# Nanobody variants against HPPK

The target was 2-amino-4-hydroxy-6-hydroxymethyldihydropteridine pyrophosphokinase (HPPK), an enzyme of folate biosynthesis. The site lay along a helix near its N-terminus, flanked by a strand, nearby loops and part of a second helix.

Target sequence: MIHTAYIALGSNLGDRQANLLDAIARIGGLGGVKRVSSWYETEPVEMTDQPWFVNAALELSTNLEPIALLRGLLRVEQAMGRHREIPKGPRNIDLDLLLFDNEVINTPELTLPHPEMHNRGFVLAPLAEIAPDAVHPLLRKTASTLLETLIDPAEVRRVPPSVE

Starting nanobody (VHH, 121 residues): QVQLVESGGGLVQAGGSLRLSCAASGFTYRIAVMGWYRQAPGKQRELVAAILSIGTLFYADFVKGRFTISRGNAKNTVYLQMNSLSVEDTAVYYCATYEVEDGGVIPTKYWGQGTQVTVSS

Structure prediction before any mutation:
Amino acid sequence: MIHTAYIALGSNLGDRQANLLDAIARIGGLGGVKRVSSWYETEPVEMTDQPWFVNAALELSTNLEPIALLRGLLRVEQAMGRHREIPKGPRNIDLDLLLFDNEVINTPELTLPHPEMHNRGFVLAPLAEIAPDAVHPLLRKTASTLLETLIDPAEVRRVPPSVE
Amino acid sequence: QVQLVESGGGLVQAGGSLRLSCAASGFTYRIAVMGWYRQAPGKQRELVAAILSIGTLFYADFVKGRFTISRGNAKNTVYLQMNSLSVEDTAVYYCATYEVEDGGVIPTKYWGQGTQVTVSS
């Protein structure tokens, strides 16, 4: 059975764009990558001295179940040598499962929809670019509506591609 | 095993152009991403440009419209057209790719041997 999943990607350590491309390529082993957003730069909210993030969103077509996909994403992070020495500090890669079909899951290992996605401009902006009509199954609002109604977002700006 | 062979590097004067090619062979599975990276002396390797299997293109900020990545008809060859070159573009340019197996196997990244690009003033 084929499912649709949305994944958020972020990096603010090293060559940030290369880290995102590395992750996207590795995620291709977990299913068919159908869409990838532009890069977005976002201001770090908690530790203003750290580098800005580059963020993106990705649509994945997969035959994996939600927990298997989550575990696959964790393996990608581990294979890329994820290090975080300071809580909420810089990191070379951060992958979050946002949505999986219309499923609502609340277990110790997995919460879907992602519990913070609706509060995060750096998630909603790239997600709304590739899937403006994707519905948050608990809030019953589209990604575009969640983005439009977001209160006091951190600065998020789209990085234009040269060609697409 | 996957092999990547770069060509097209060389010496060029500032303002000039070069076209790099990368041919990939030895695949058992499909290629997910092909990209160009560069490493100048004393610096870390950095992304230049990439093309996804779905056709989406990405460029590093320093490219500023001067370079164009494209794929050959056979889809296992990638090119980097480099225009308006400056001394800061002097580096070894590496082709890289990921071979991906359908069914959840984590892909392996492969690197070419690199091709030298030298831009003189």
């Amino acid at each position: 059975m084929i499912h649709t999943a949305y994944i958020a990607l972020g990096s603010n350590l090293g060559d940030r764009q290369a880290n995102l491309l590395d992750a996207i390529a590795r995620i291709g082993g977990l299913g068919g990558v159908k869409r990838v957003s532009s890069w977005y730069e976002t201001e770090p909210v908690e530790m203003t001295d750290q580098p800005w993030f580059v963020n993106a969103a990705l649509e994945l077509s997969t035959n994996l179940e939600p927990i298997a996909l989550l575990r696959g994403l964790l393996r990608v992070e581990q294979a890329m040598g994820r290090h975080r020495e300071i809580p909420k500090g810089p990191r070379n890669i951060d992958l979050d499962l946002l949505l999986f079909d219309n499923e609502v899951i609340n277990t110790p290992e997995l919460t879907l929809p992602h519990p913070e996605m609706h509060n995060r401009g750096f998630v909603l902006a790239p997600l709304a670019e590739i899937a403006p009509d994707a519905v948050h199954p608990l809030l019953r609002k589209t990604a575009s509506t969640l983005l439009e109604t977001l209160i006091d977002p951190a600065e998020v700006r789209r990085v234009p591609p040269s060609v697409e | 095993q996957v092999q990547l062979v770069e060509s097209g590097g060389g010496l060029v004067q500032a303002g000039g152009s070069l076209r790099l090619s990368c041919a990939a062979s030895g695949f058992t599975y499909r290629i997910a991403v092909m990209g160009w990276y560069r490493q100048a002396p004393g610096k870390q390797r950095e992304l230049v440009a990439a093309i996804l299997s779905i056709g989406t293109l990405f460029y590093a900020d320093f490219v500023k419209g001067r370079f164009t990545i494209s794929r050959g008809n056979a889809k296992n060859t990638v090119y980097l057209q480099m225009n308006s070159l400056s001394v800061e573009d002097t580096a070894v340019y590496y082709c890289a790719t990921y071979e991906v197996e359908d069914g959840g196997v984590i892909p392996t990244k492969y690197w070419g041997q690199g091709t030298q690009v030298t831009v003189s003033s």

All structures and changes in binding described here were predicted by computation, not measured. Residues are numbered sequentially along each chain, not by an antibody scheme. Target residues are labelled as such, and all others belong to the nanobody. Each variant was made from, and compared with, the best design so far, called the parent.

## A32I

The CDR1 mutation A32I left the score about level with the parent's. Alanine had only grazed target A25, whereas isoleucine packed against it. Elsewhere, Y59 gained contact with target V163 and L52 lost contact with target I24, so gains and losses may have cancelled. A32 was kept.

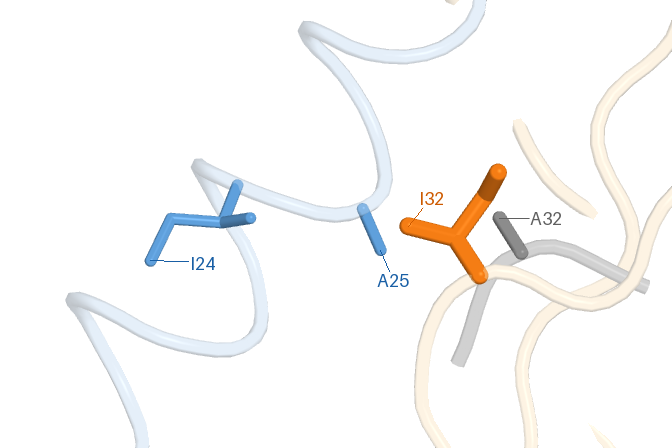
A32I beside target I24 and A25, with the old side chain in gray, the new one in orange and target residues in blue. Throughout, dashed lines are the polar contacts of just the one model drawn; some don't hold up in repeat predictions, and the text doesn't count them.

## F58Y

F58Y, in CDR2, was superior by the score. Phenylalanine had rested against target L21, V36 and W39. Tyrosine retained the contacts with target L21 and W39, gave up the one with target V36, and formed a hydrogen bond to the backbone of target S37. The added hydroxyl probably supplied a polar anchor at the edge of this hydrophobic patch while the ring continued to cover it. This variant became the parent.

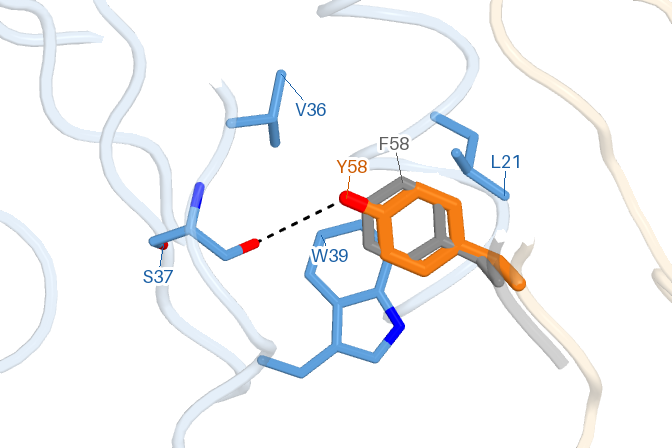
F58Y with target L21, V36, S37 and W39.

## V33M and I54F

Combining V33M in CDR1 with I54F in CDR2 gave a far inferior score. The nanobody's V33 had packed against target A25, but methionine only brushed target L21 and A25. Position 54 exchanged target R35 for target V33. Despite new CDR3 contacts, A50 and L52 lost their packing against target L21 and V36, respectively. The larger side chains may have displaced CDR2, though neither mutation was tested alone.

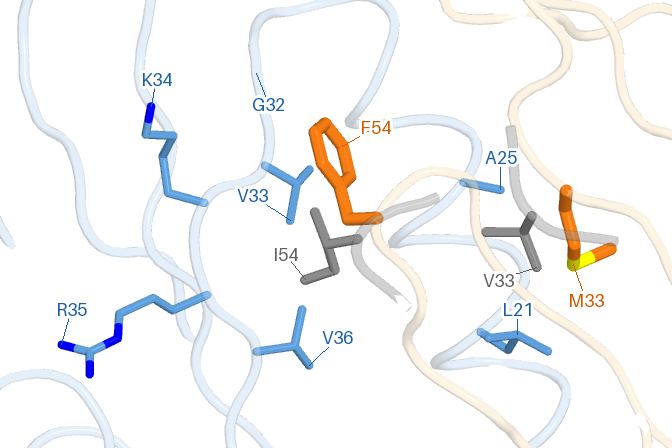
V33M and I54F with target L21, A25 and the stretch from G32 to V36.

## K109G

By the score, K109G in CDR3 was far inferior to the parent. Lysine had made only a glancing contact with target R26, and glycine made no lasting contact. The larger change was at Y98, which lost its hydrogen bond to target D22 and its packing against target D22 and R26. K109 may therefore have mattered indirectly, by supporting the shape of the loop.

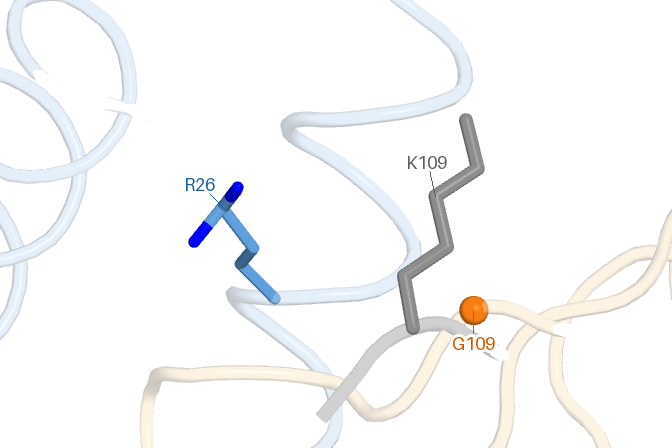
K109G near target R26.

## D102F

The CDR3 variant D102F scored as inferior. Aspartate had had no stable partner on the target, while phenylalanine lay against target G31. However, Y98 lost its hydrogen bond to target D22, and both Y98 and I106 came away from target R26. Accommodating the ring may have cost the rest of the loop more than the new contact returned.

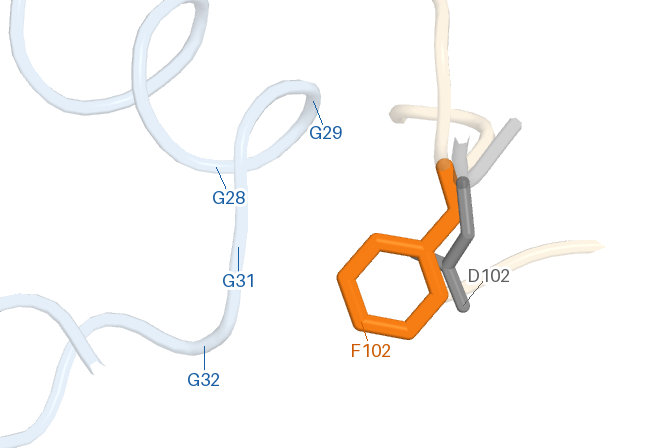
D102F with target G28, G29, G31 and G32.

## Y59L

Y59L, in CDR2, proved far inferior by the score. Both side chains packed against target S162, so the local contact did not explain the result. Farther away, Y98 and I106 lost target R26, and P107 lost target G29. The tyrosine may have helped set the nanobody's overall position.

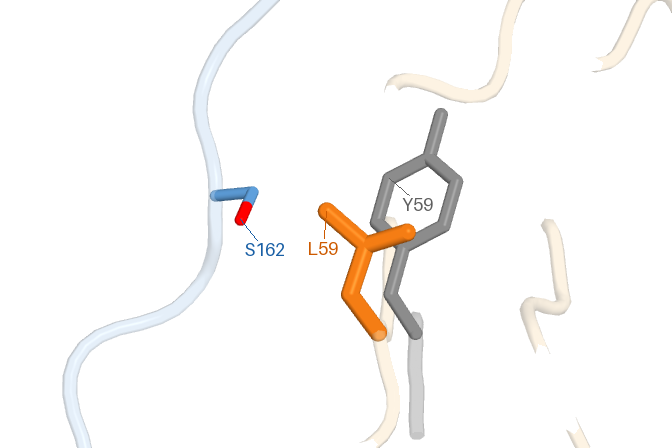
Y59L beside target S162.

## Y98D

With Y98D in CDR3, the score was far inferior to the parent's. Tyrosine had hydrogen-bonded to target D22 and stretched across target D22, A25 and R26. Aspartate scarcely reached target A25. Losing the ring removed a broad contact with the helix, and a negative charge near target D22 probably added to the penalty.

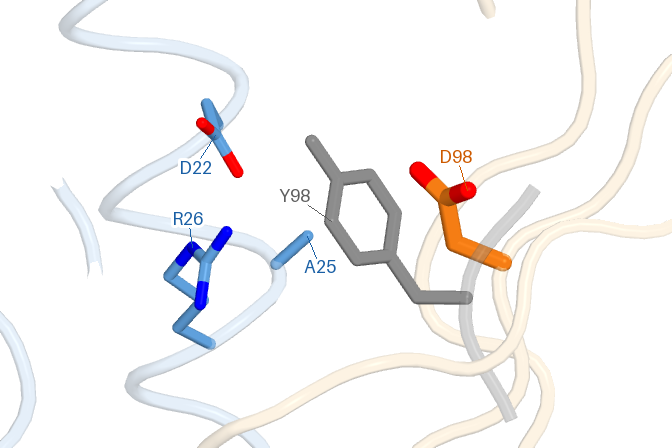
Y98D with target D22, A25 and R26.

## L52N

The CDR2 mutation L52N was far inferior by the score. Leucine had packed against V36 on the target's strand. The variant could not be placed reliably on the target, leaving no new contacts to interpret. A polar amide was plausibly a poor replacement at this hydrophobic spot.

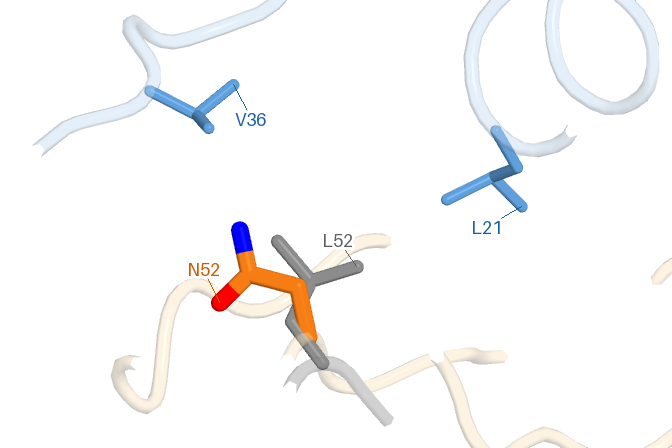
L52N with target L21 and V36.

## Y98H

The score ranked Y98H, in CDR3, as inferior to the parent. Histidine still packed against target D22 and A25, but lacked tyrosine's hydrogen bond to target D22 and its contact with target R26. The penalty was milder than with aspartate, suggesting that a smaller ring could do part of the tyrosine's job.

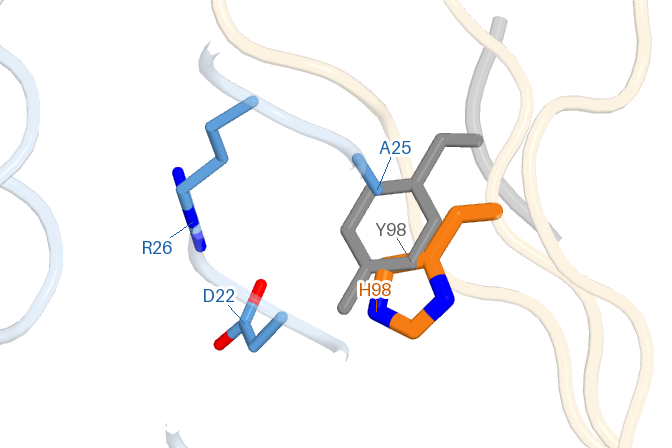
Y98H with target D22, A25 and R26.

## E101L and K109M

Together, the CDR3 mutations E101L and K109M scored as far inferior. Position 101 only skimmed target G29 before and after, and methionine lost lysine's faint contact with target R26. As with K109G, Y98 lost its hydrogen bond to target D22 and its packing against target R26. This was consistent with a supporting role for K109, although E101L could also have contributed.

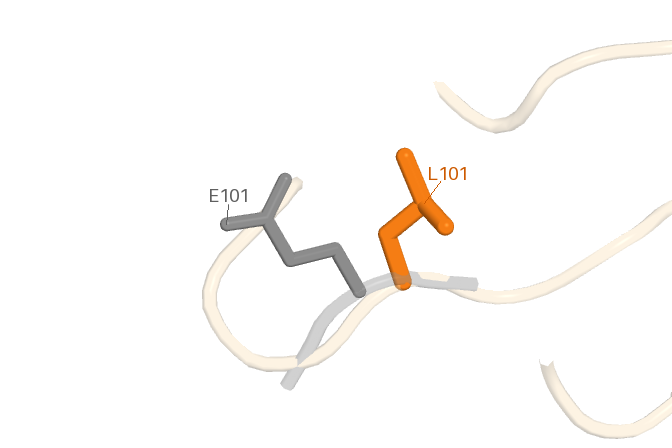
E101L, with no target residue close enough to be drawn.

## Y59Q and I106Y

A variant carrying Y59Q in CDR2 and I106Y in CDR3 was inferior by the score. Glutamine kept the contact with target S162 and added a hydrogen bond to it. I106 had bridged the two helices through target R26, R75 and V76, whereas tyrosine lay against target A79 instead. Y98 and P107 also lost contacts. The bulkier residue may have shifted CDR3, but the two mutations could not be judged separately.

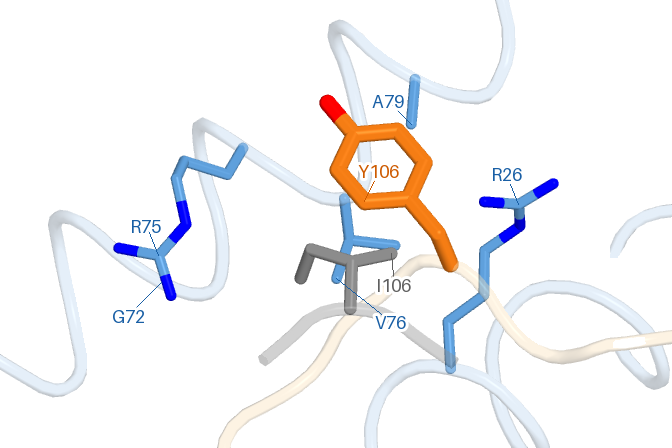
I106Y with target R26, G72, R75, V76 and A79.

## L57K and I106D

Pairing L57K in CDR2 with I106D in CDR3 gave a superior score. Neither residue at position 57 held a contact with the target. At 106, isoleucine's packing against target R26, R75 and V76 gave way to a salt bridge between aspartate and target R26. G103 gained a backbone hydrogen bond with target G29, while Y98 lost its hydrogen bond to target D22 and its contact with target R26, so those losses did not always mean an inferior variant.

Charge pairing in this arginine-bearing region was the likeliest explanation, though an effect of L57K could not be excluded. Both mutations joined F58Y in the new parent.

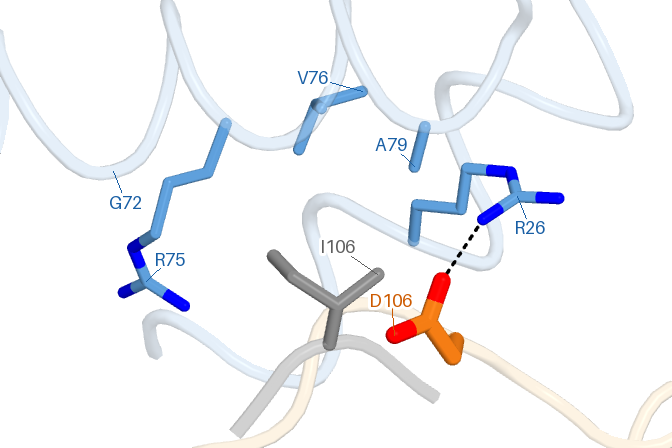
I106D with target R26, G72, R75, V76 and A79.

## A50L

A50L, in CDR2, came out far inferior by the score. Leucine touched target L21, as alanine had, but its neighbours lost ground. L47 left target L21, L52 left target V36, and Y58 lost its hydrogen bond to target S37. The space seemed to fit a methyl group, with the larger side chain prying the surrounding contacts apart.

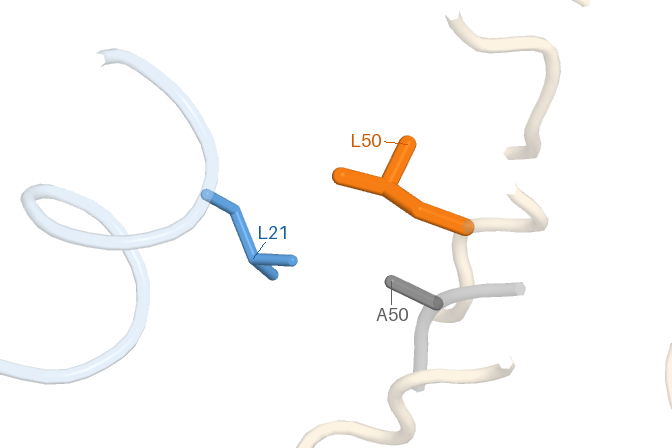
A50L beside target L21.

## G104D

By the score, the CDR3 mutation G104D was superior to the parent. Glycine and aspartate alike made only marginal contact with target R26 and G29, and the one gain was L47 packing against target A18. The contacts thus explained little, although longer-range attraction to target R26 may have helped. G104D was carried forward.

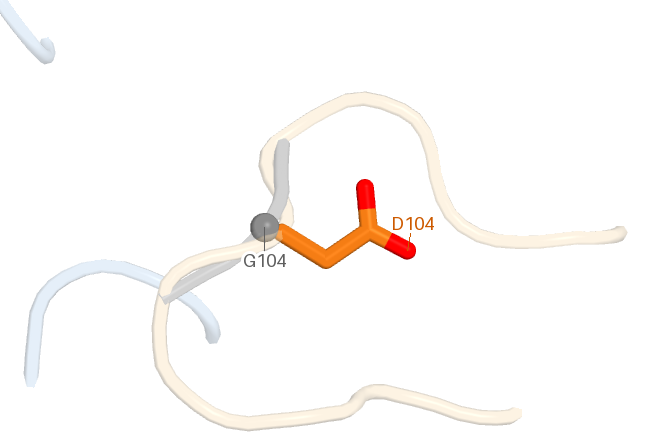
G104D, with no target residue close enough to be drawn.

## L52Q

L52Q in CDR2 produced a far inferior score. Leucine had nestled against target I24 and V36, while glutamine only grazed target L21 and I24. I54 also lost target V33, and Y58 lost its hydrogen bond to target S37. With asparagine and glutamine both faring badly, the position appeared to need a hydrophobic side chain.

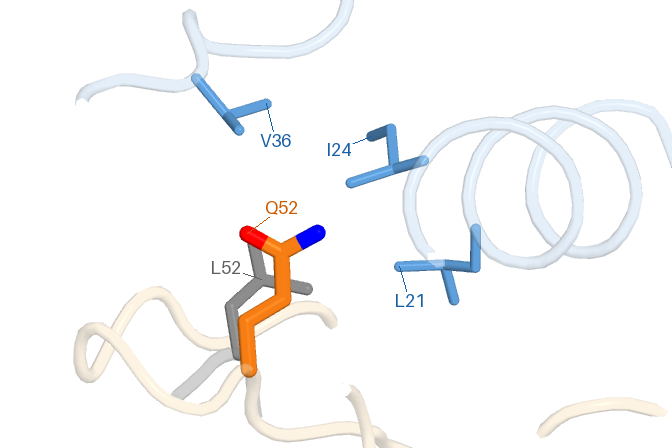
L52Q with target L21, I24 and V36.

## Y58L

The CDR2 variant Y58L was inferior by the score. Leucine kept the contact with target W39 but lost both the packing against target L21 and the hydrogen bond to target S37. A new backbone hydrogen bond from Y59 to target W39 apparently did not compensate. Together with F58Y, this suggested that tyrosine's reach and hydroxyl suited the position.

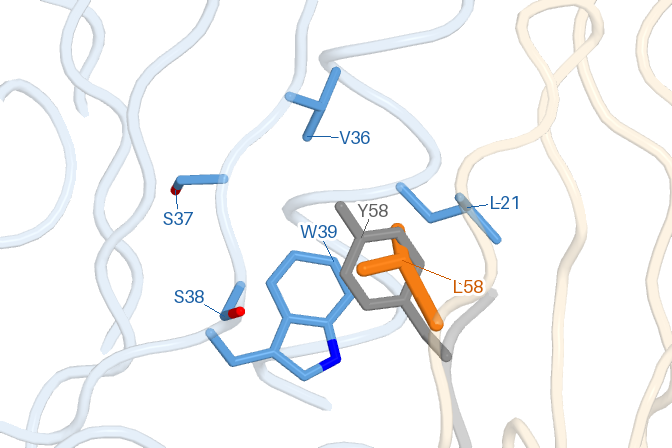
Y58L with target L21, V36, S37, S38 and W39.

## V100N

V100N, in CDR3, scored as inferior to the parent. Valine had packed against target G28, whereas asparagine hydrogen-bonded to the backbone of target A25. Glycine leaves a shallow hollow on a helix that a small nonpolar group can cover, and the new bond may not have repaid the lost packing and the cost of taking an amide out of water.

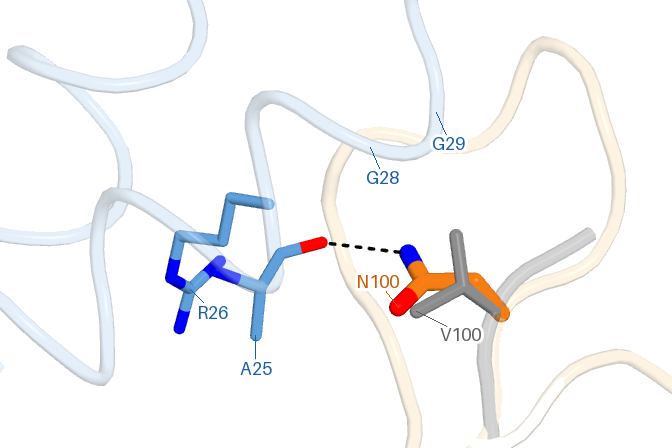
V100N with target A25, R26, G28 and G29.

## The final design and what the target wants

The best design carried L57K, F58Y, G104D and I106D. It was far superior to the start by the score, and its interface was predicted with confidence.

Final sequence: QVQLVESGGGLVQAGGSLRLSCAASGFTYRIAVMGWYRQAPGKQRELVAAILSIGTKYYADFVKGRFTISRGNAKNTVYLQMNSLSVEDTAVYYCATYEVEDGDVDPTKYWGQGTQVTVSS

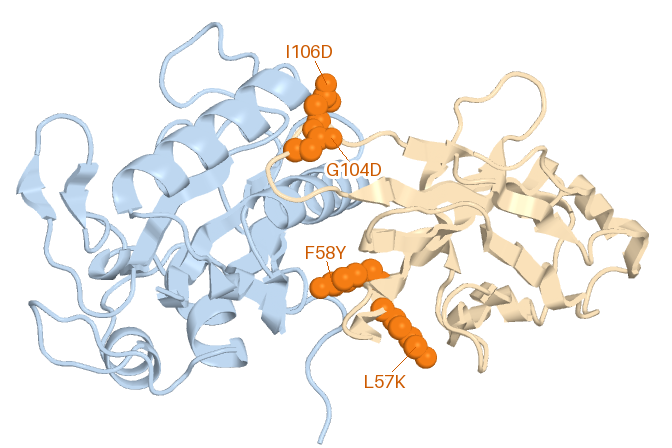
The whole final complex, with the target in pale blue, the nanobody in pale orange and the side chains that differ from the start as orange spheres.

The predictions favored a close hydrophobic fit over target L21, I24, V36 and W39. Framework L47 contributed to it, along with a small alanine at 50, a nonpolar leucine at 52 and a tyrosine at 58 that also reached the backbone of target S37. I54 extended the contact along the target's strand.

Along the target's first helix, A32 and V33 of the nanobody covered target A25, and valine was preferred at 100 over target G28. Tyrosine was the best residue tried at 98, and in the final model it again hydrogen-bonded to target D22. G103 and V105 held CDR3 against the helix through backbone hydrogen bonds. Near target R26, the predictions favored negative charge, with aspartate at 104 and at 106, although the latter was tested only alongside L57K.

The predictions argued against extra bulk at 50 or at 33 and 54 together, polar amides at 52 or 100, and phenylalanine at 102. They also favored retaining Y59 and K109 despite their sparse contacts, since every variant that replaced either was inferior. A new contact alone did not ensure better predicted binding, particularly when established packing was lost around it.